# Side-chain swaps in a minibinder for biotin carboxyl carrier protein

The target was the biotin carboxyl carrier protein of acetyl-CoA carboxylase.

Target sequence: MDIKLIKQVVDLMKRSELSEFEFEEEGFKLRLSRDNGDAPQIIQAPAPVAQPAAAQQPAAAAAPAEEAAKPAEEAGISVIKSPMVGTFYRAPSPDSPTFTDVGKKVGSESVVCIIEAMKVMNEIQAELSGTITEVLVENGEAVEYGQPLFKVKTA

Starting binder: SPYFYFKARPGMGDAMKAVIDEILASPDLSDRERRIFEALRERVKREIYRERMREYMRRRAHQ

Every structure and every change in binding described here was predicted by computer, and none was measured at the bench.

## Lys7→Arg

Our first candidate, Lys7→Arg, ranked level with the starting design, which remained the baseline. In this binder loop, lysine had only grazed target Leu18, Ser19 and Glu20. Arginine made a salt bridge to Glu20, and backbone hydrogen bonds formed with Ser19 and Glu20. Perhaps these polar bonds merely replaced bonds to water.

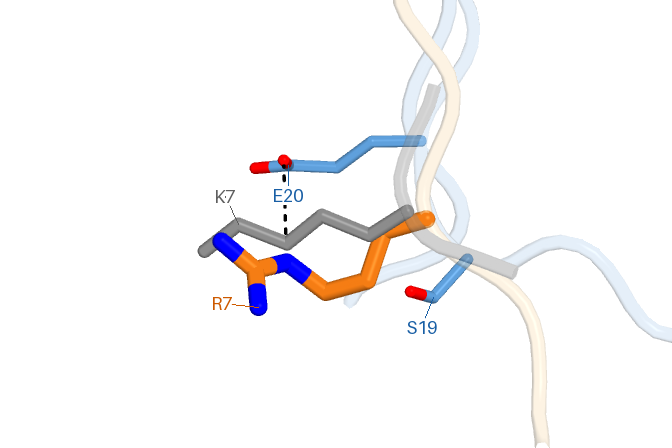
Lys7→Arg, with the old side chain gray, the new one orange, and target Ser19 and Glu20 blue. Only one of the repeated predictions is pictured each time, with dashes for its possible hydrogen bonds; the text goes by what most predictions agree on, which may be fewer bonds.

## Pro2→Ile and Ala15→Arg

Pairing Pro2→Ile with Ala15→Arg was predicted to be harmless, and neither swap was kept. Isoleucine rested against target Phe23 as proline had. Arginine leaned on target Ser16, which alanine had scarcely reached, to no evident benefit.

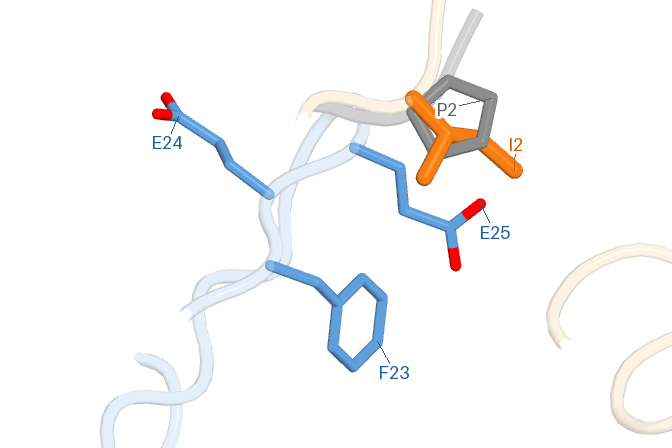
Pro2→Ile beside target Phe23, Glu24 and Glu25.

## Tyr3→Trp

Tyr3→Trp left the ranking, and so the baseline, unchanged. Either residue in this binder strand lay against target Glu24 and hydrogen-bonded to it backbone to backbone, a pairing that probably cared little which ring was attached.

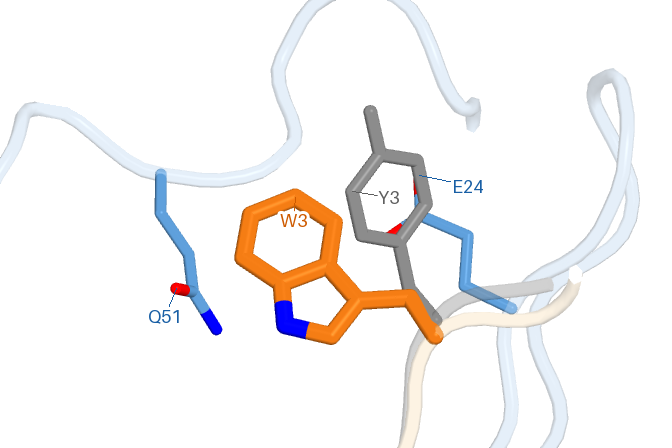
Tyr3→Trp with target Glu24 and Gln51.

## Phe37→Asn and Glu55→Arg

In the binder's second helix, Phe37→Asn with Glu55→Arg ranked about the same and was set aside. Phenylalanine's packing against target Leu5 and Gln8 gave way to a hydrogen bond with Gln8, possibly an even trade. Position 55 had no lasting contact in either form.

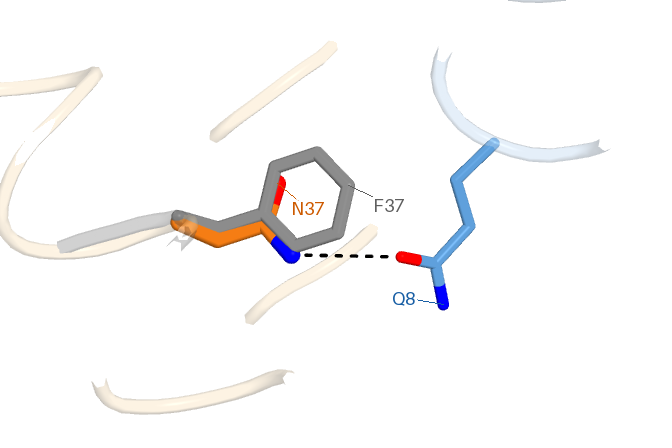
Phe37→Asn next to target Gln8.

## Glu22→Gln and Tyr49→Phe

The candidate carrying Glu22→Gln and Tyr49→Phe was predicted to bind about as well as the baseline, which stayed. The salt bridge from position 22 to target Arg15 became a hydrogen bond. Phenylalanine retained target Ser93 and Pro94 but lost Tyr89 and Ala91, including tyrosine's hydrogen bond to the Ala91 backbone. Neither the charge nor the hydroxyl seemed essential.

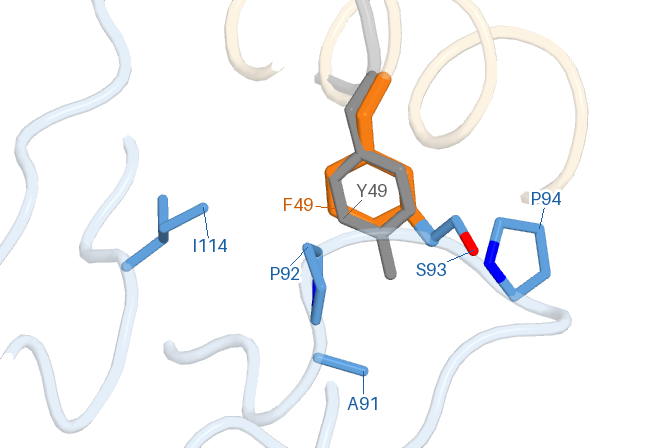
Tyr49→Phe near target Ala91, Pro92, Ser93 and Pro94.

## Ala15→Val and Tyr49→Trp

With Ala15→Val and Tyr49→Trp, the design ranked higher and became the baseline. Valine only brushed target Arg15 and Ser16. Tryptophan gave up the hydrogen bond to target Ala91, but kept tyrosine's packing partners and added target Pro92 and Asn139. A broader ring against a proline-bearing loop was a plausible explanation, although neither swap was tried alone.

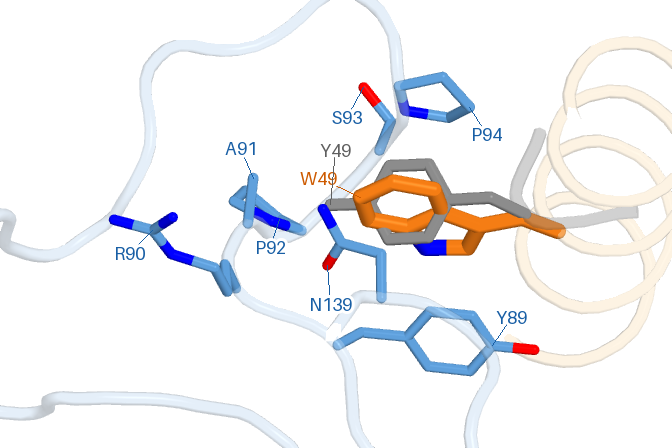
Tyr49→Trp among target Tyr89, Ala91, Pro92, Ser93, Pro94 and Asn139.

## Val19→Thr, Asp31→Ala, Arg46→His and Met53→Trp

Together, Val19→Thr, Asp31→Ala, Arg46→His and Met53→Trp were predicted to be helpful, and all were carried forward. Threonine kept valine's contacts with target Leu12 and Arg15, while position 31 stayed clear of the target. Position 46 moved from target Pro94 to Glu116, Lys119 and Met121, hydrogen-bonding to Glu116.

Where methionine had met target Pro92 and Met121, Trp53 covered Tyr89, Ala91, Ser93, Pro94 and Asn139, partly taking over from binder Trp49. More aromatic surface may have suited this loop, but this candidate alone could not assign the credit.

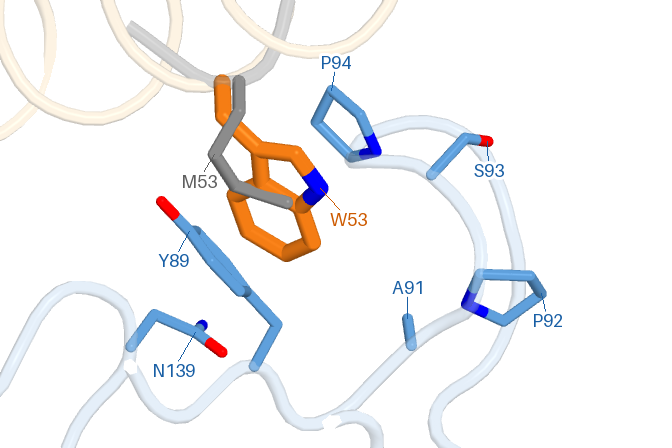
Met53→Trp with target Tyr89, Ala91, Pro92, Ser93, Pro94 and Asn139.

## Tyr56→Ser

Tyr56→Ser was predicted to bind worse and was dropped. Serine, late in the second helix, still touched target Pro94, but presumably offered much less surface than the ring had. Binder His46 also lost its hydrogen bond to target Glu116.

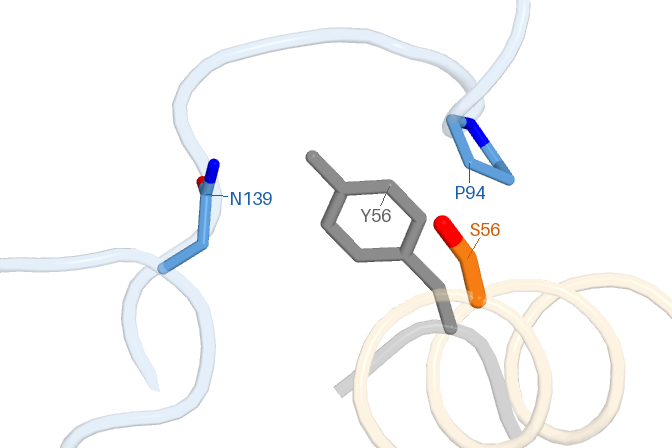
Tyr56→Ser near target Pro94 and Asn139.

## Glu38→Ser

Glu38→Ser made no appreciable difference to the ranking and was not adopted. That fitted a helix position where neither side chain consistently reached the target.

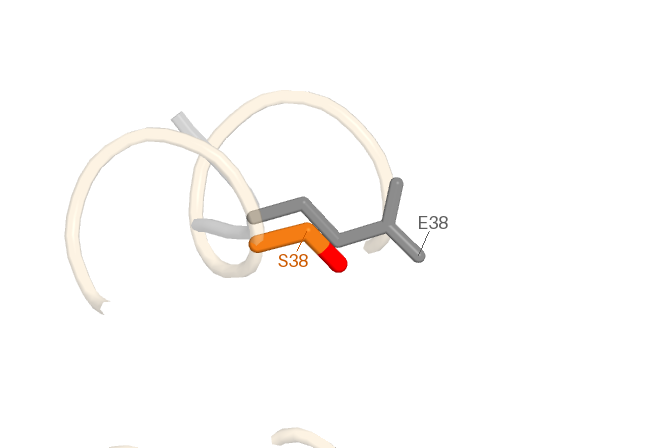
Glu38→Ser, with no target residue close enough to draw.

## Ile36→Met and Arg50→Tyr

Combining Ile36→Met with Arg50→Tyr gave a candidate that ranked lower, so the baseline stood. Methionine kept target Leu5 and Phe23 and added Phe21. Tyrosine, however, put nothing in place of arginine's salt bridge to target Glu116, and binder His46 lost its bond there too. Leaving that carboxylate without these partners may have been the cost, though the swaps were not separated.

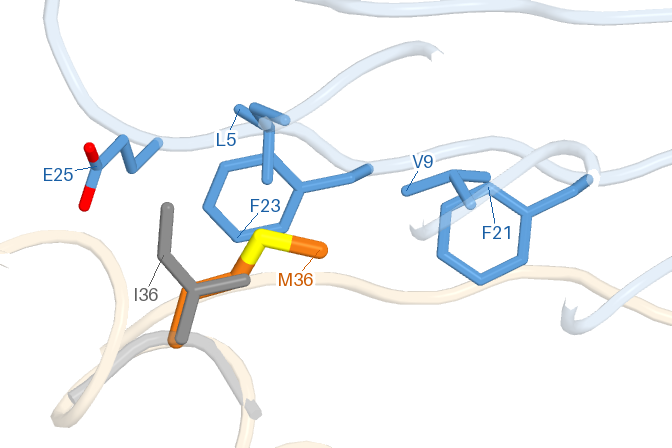
Ile36→Met among target Leu5, Val9, Phe21, Phe23 and Glu25.

## Val15→Thr and Leu40→Tyr

Val15→Thr plus Leu40→Tyr was predicted to be harmful and went no further. Position 15 remained at the fringe. Tyrosine kept leucine's contact with target Phe21, reached Phe23 and hydrogen-bonded to the Glu22 backbone. Yet binder Phe4 and Phe6 both came away from Phe21, suggesting that the bulkier residue crowded its neighbors.

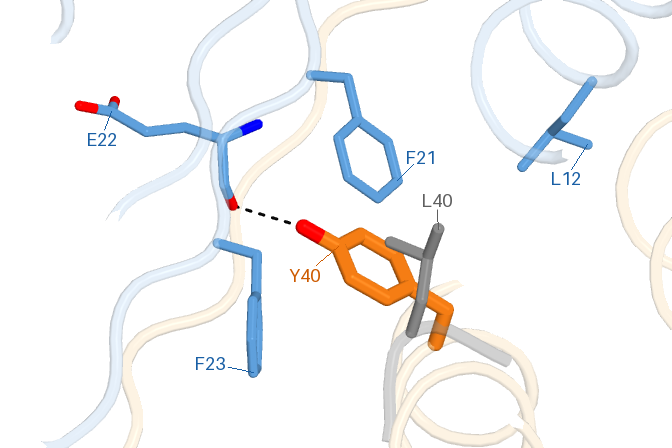
Leu40→Tyr beside target Leu12, Phe21, Glu22 and Phe23.

## Met12→Pro and Asp28→His

The candidate with Met12→Pro and Asp28→His ranked lower and was discarded. Histidine preserved the backbone hydrogen bond to target Lys4, but removed a negative charge near it. Proline, in the first helix, lost methionine's contacts with target Ser16 and Glu17. Either change could have been responsible.

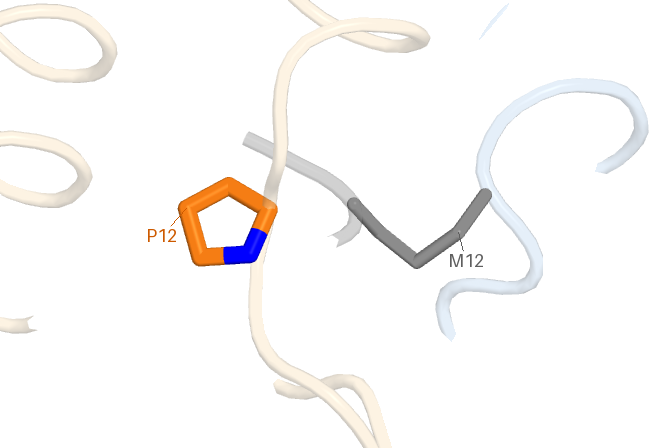
Met12→Pro, with no target residue within drawing range.

## Leu29→Phe and Leu40→Val

Predicted binding was worse with Leu29→Phe and Leu40→Val, and both were left behind. Phenylalanine settled against target Gln8, which leucine had only skimmed, and valine still met target Phe21. Elsewhere, binder Phe4 lost Phe21, and binder Glu33 lost its salt bridge to target Lys4. Leucine may have been the best size at 40, although its larger and smaller replacements each came with another swap.

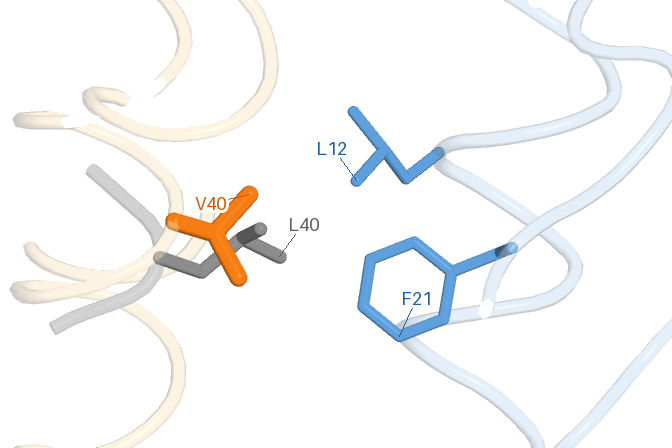
Leu40→Val with target Leu12 and Phe21.

## Glu47→Ala

Glu47→Ala ranked higher and gave us a new baseline. Neither residue held a contact with the target, so the contacts did not explain the gain. Alanine's preference for helices was one possibility.

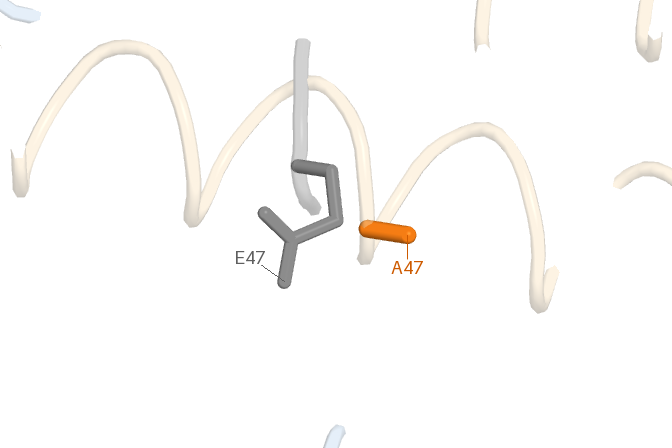
Glu47→Ala, with no target residue near enough to show.

## Glu38→Ser and Tyr56→Ser

Brought together, Glu38→Ser and Tyr56→Ser ranked far lower, and the baseline was retained. Position 38 still had no partner. Ser56 hardly reached target Pro94, where tyrosine had rested, and binder Met57 parted from target Gly140. The earlier single swaps pointed to the missing ring as the likelier cause.

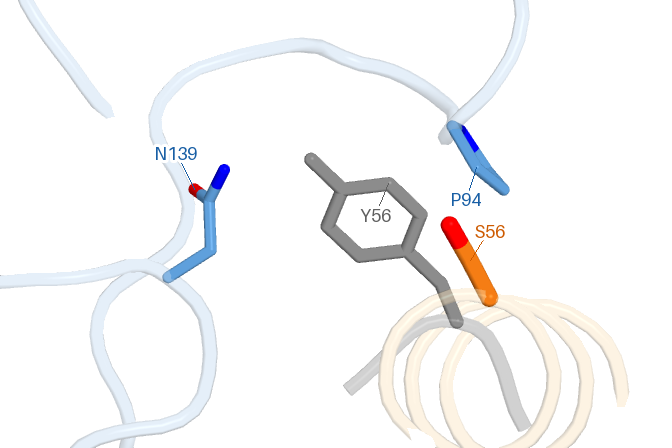
Tyr56→Ser alongside target Pro94 and Asn139.

## Glu38→Ser and Arg54→Glu

The candidate combining Glu38→Ser and Arg54→Glu was predicted to bind better and became the baseline. Neither position engaged the target before or after, so the effect seemed indirect. Binder Arg41 gained a salt bridge to target Glu141, and binder Arg43 no longer sat near the like-charged target Lys119. Against that, binder Glu42 approached target Glu138, and binder His46 lost its bond to target Glu116. Ser38 alone had been neutral earlier, but Glu54 was never tried by itself.

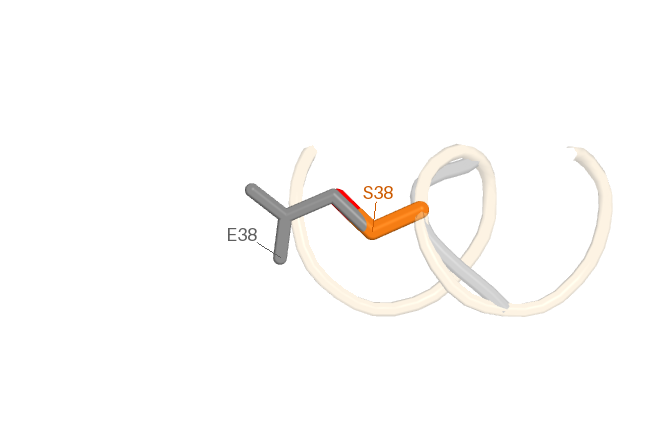
Glu38→Ser, with the target too distant to be drawn.

## Trp53→Met

Trp53→Met, which restored the starting residue, was predicted to bind far worse and was rejected. Tryptophan had lain against target Ser93 and Pro94, whereas methionine met Pro92 and Ser93. This single swap isolated the value of Trp53, probably a matter of its flat ring covering Pro94.

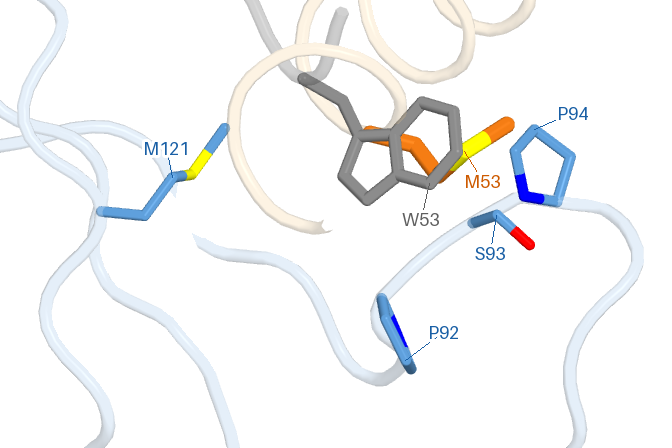
Trp53→Met near target Pro92, Ser93, Pro94 and Met121.

## The final design

The best design overall was the baseline that took in Glu38→Ser and Arg54→Glu, and it ranked far higher than the start. It also carried Ala15→Val, Val19→Thr, Asp31→Ala, Arg46→His, Glu47→Ala, Tyr49→Trp and Met53→Trp.

Final binder: SPYFYFKARPGMGDVMKATIDEILASPDLSARERRIFSALRERVKHAIWRERWEEYMRRRAHQ

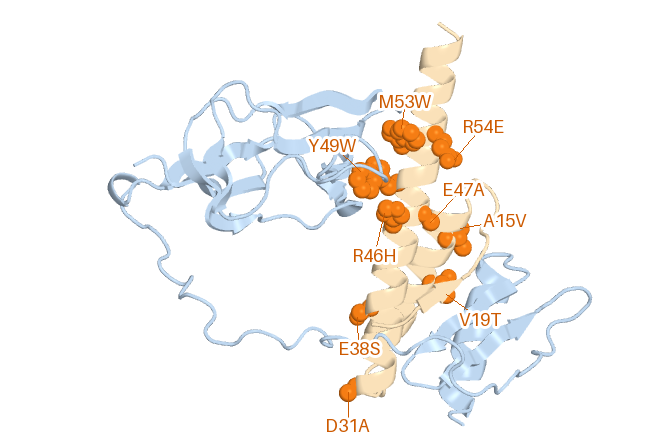
The final complex, with the target pale blue, the binder pale orange, and side chains that differ from the start as orange spheres.

## What this target wanted

The predictions favored large aromatic side chains along the binder's second helix: tryptophans at 49 and 53 against the target loop around Pro94, and tyrosine at 56, which ended up against target Val120 and Met121. The evidence was clearest at 53 and 56, where single swaps removing the ring ranked lower.

They also favored keeping the original framework. Binder Tyr3 and Tyr5 paired through their backbones with target Glu24 and Glu22. Hydrophobic binder residues Phe4, Met16, Ile20, Ile36 and Leu40 covered target Leu5, Leu12, Phe21 and Phe23. Positive side chains, including binder Arg32, Arg41, Lys45, Arg50 and Arg52, met the target's acidic residues, while binder Glu33 paired with target Lys4.

Binder positions 2, 3, 7, 22 and 37 tolerated the swaps tried. The changes to avoid were shrinking 53 or 56 and, less certainly because they came in pairs, resizing Leu40, removing the charge at 50 or placing proline at 12. An added contact was no guarantee of better predicted binding, especially when neighboring residues lost theirs.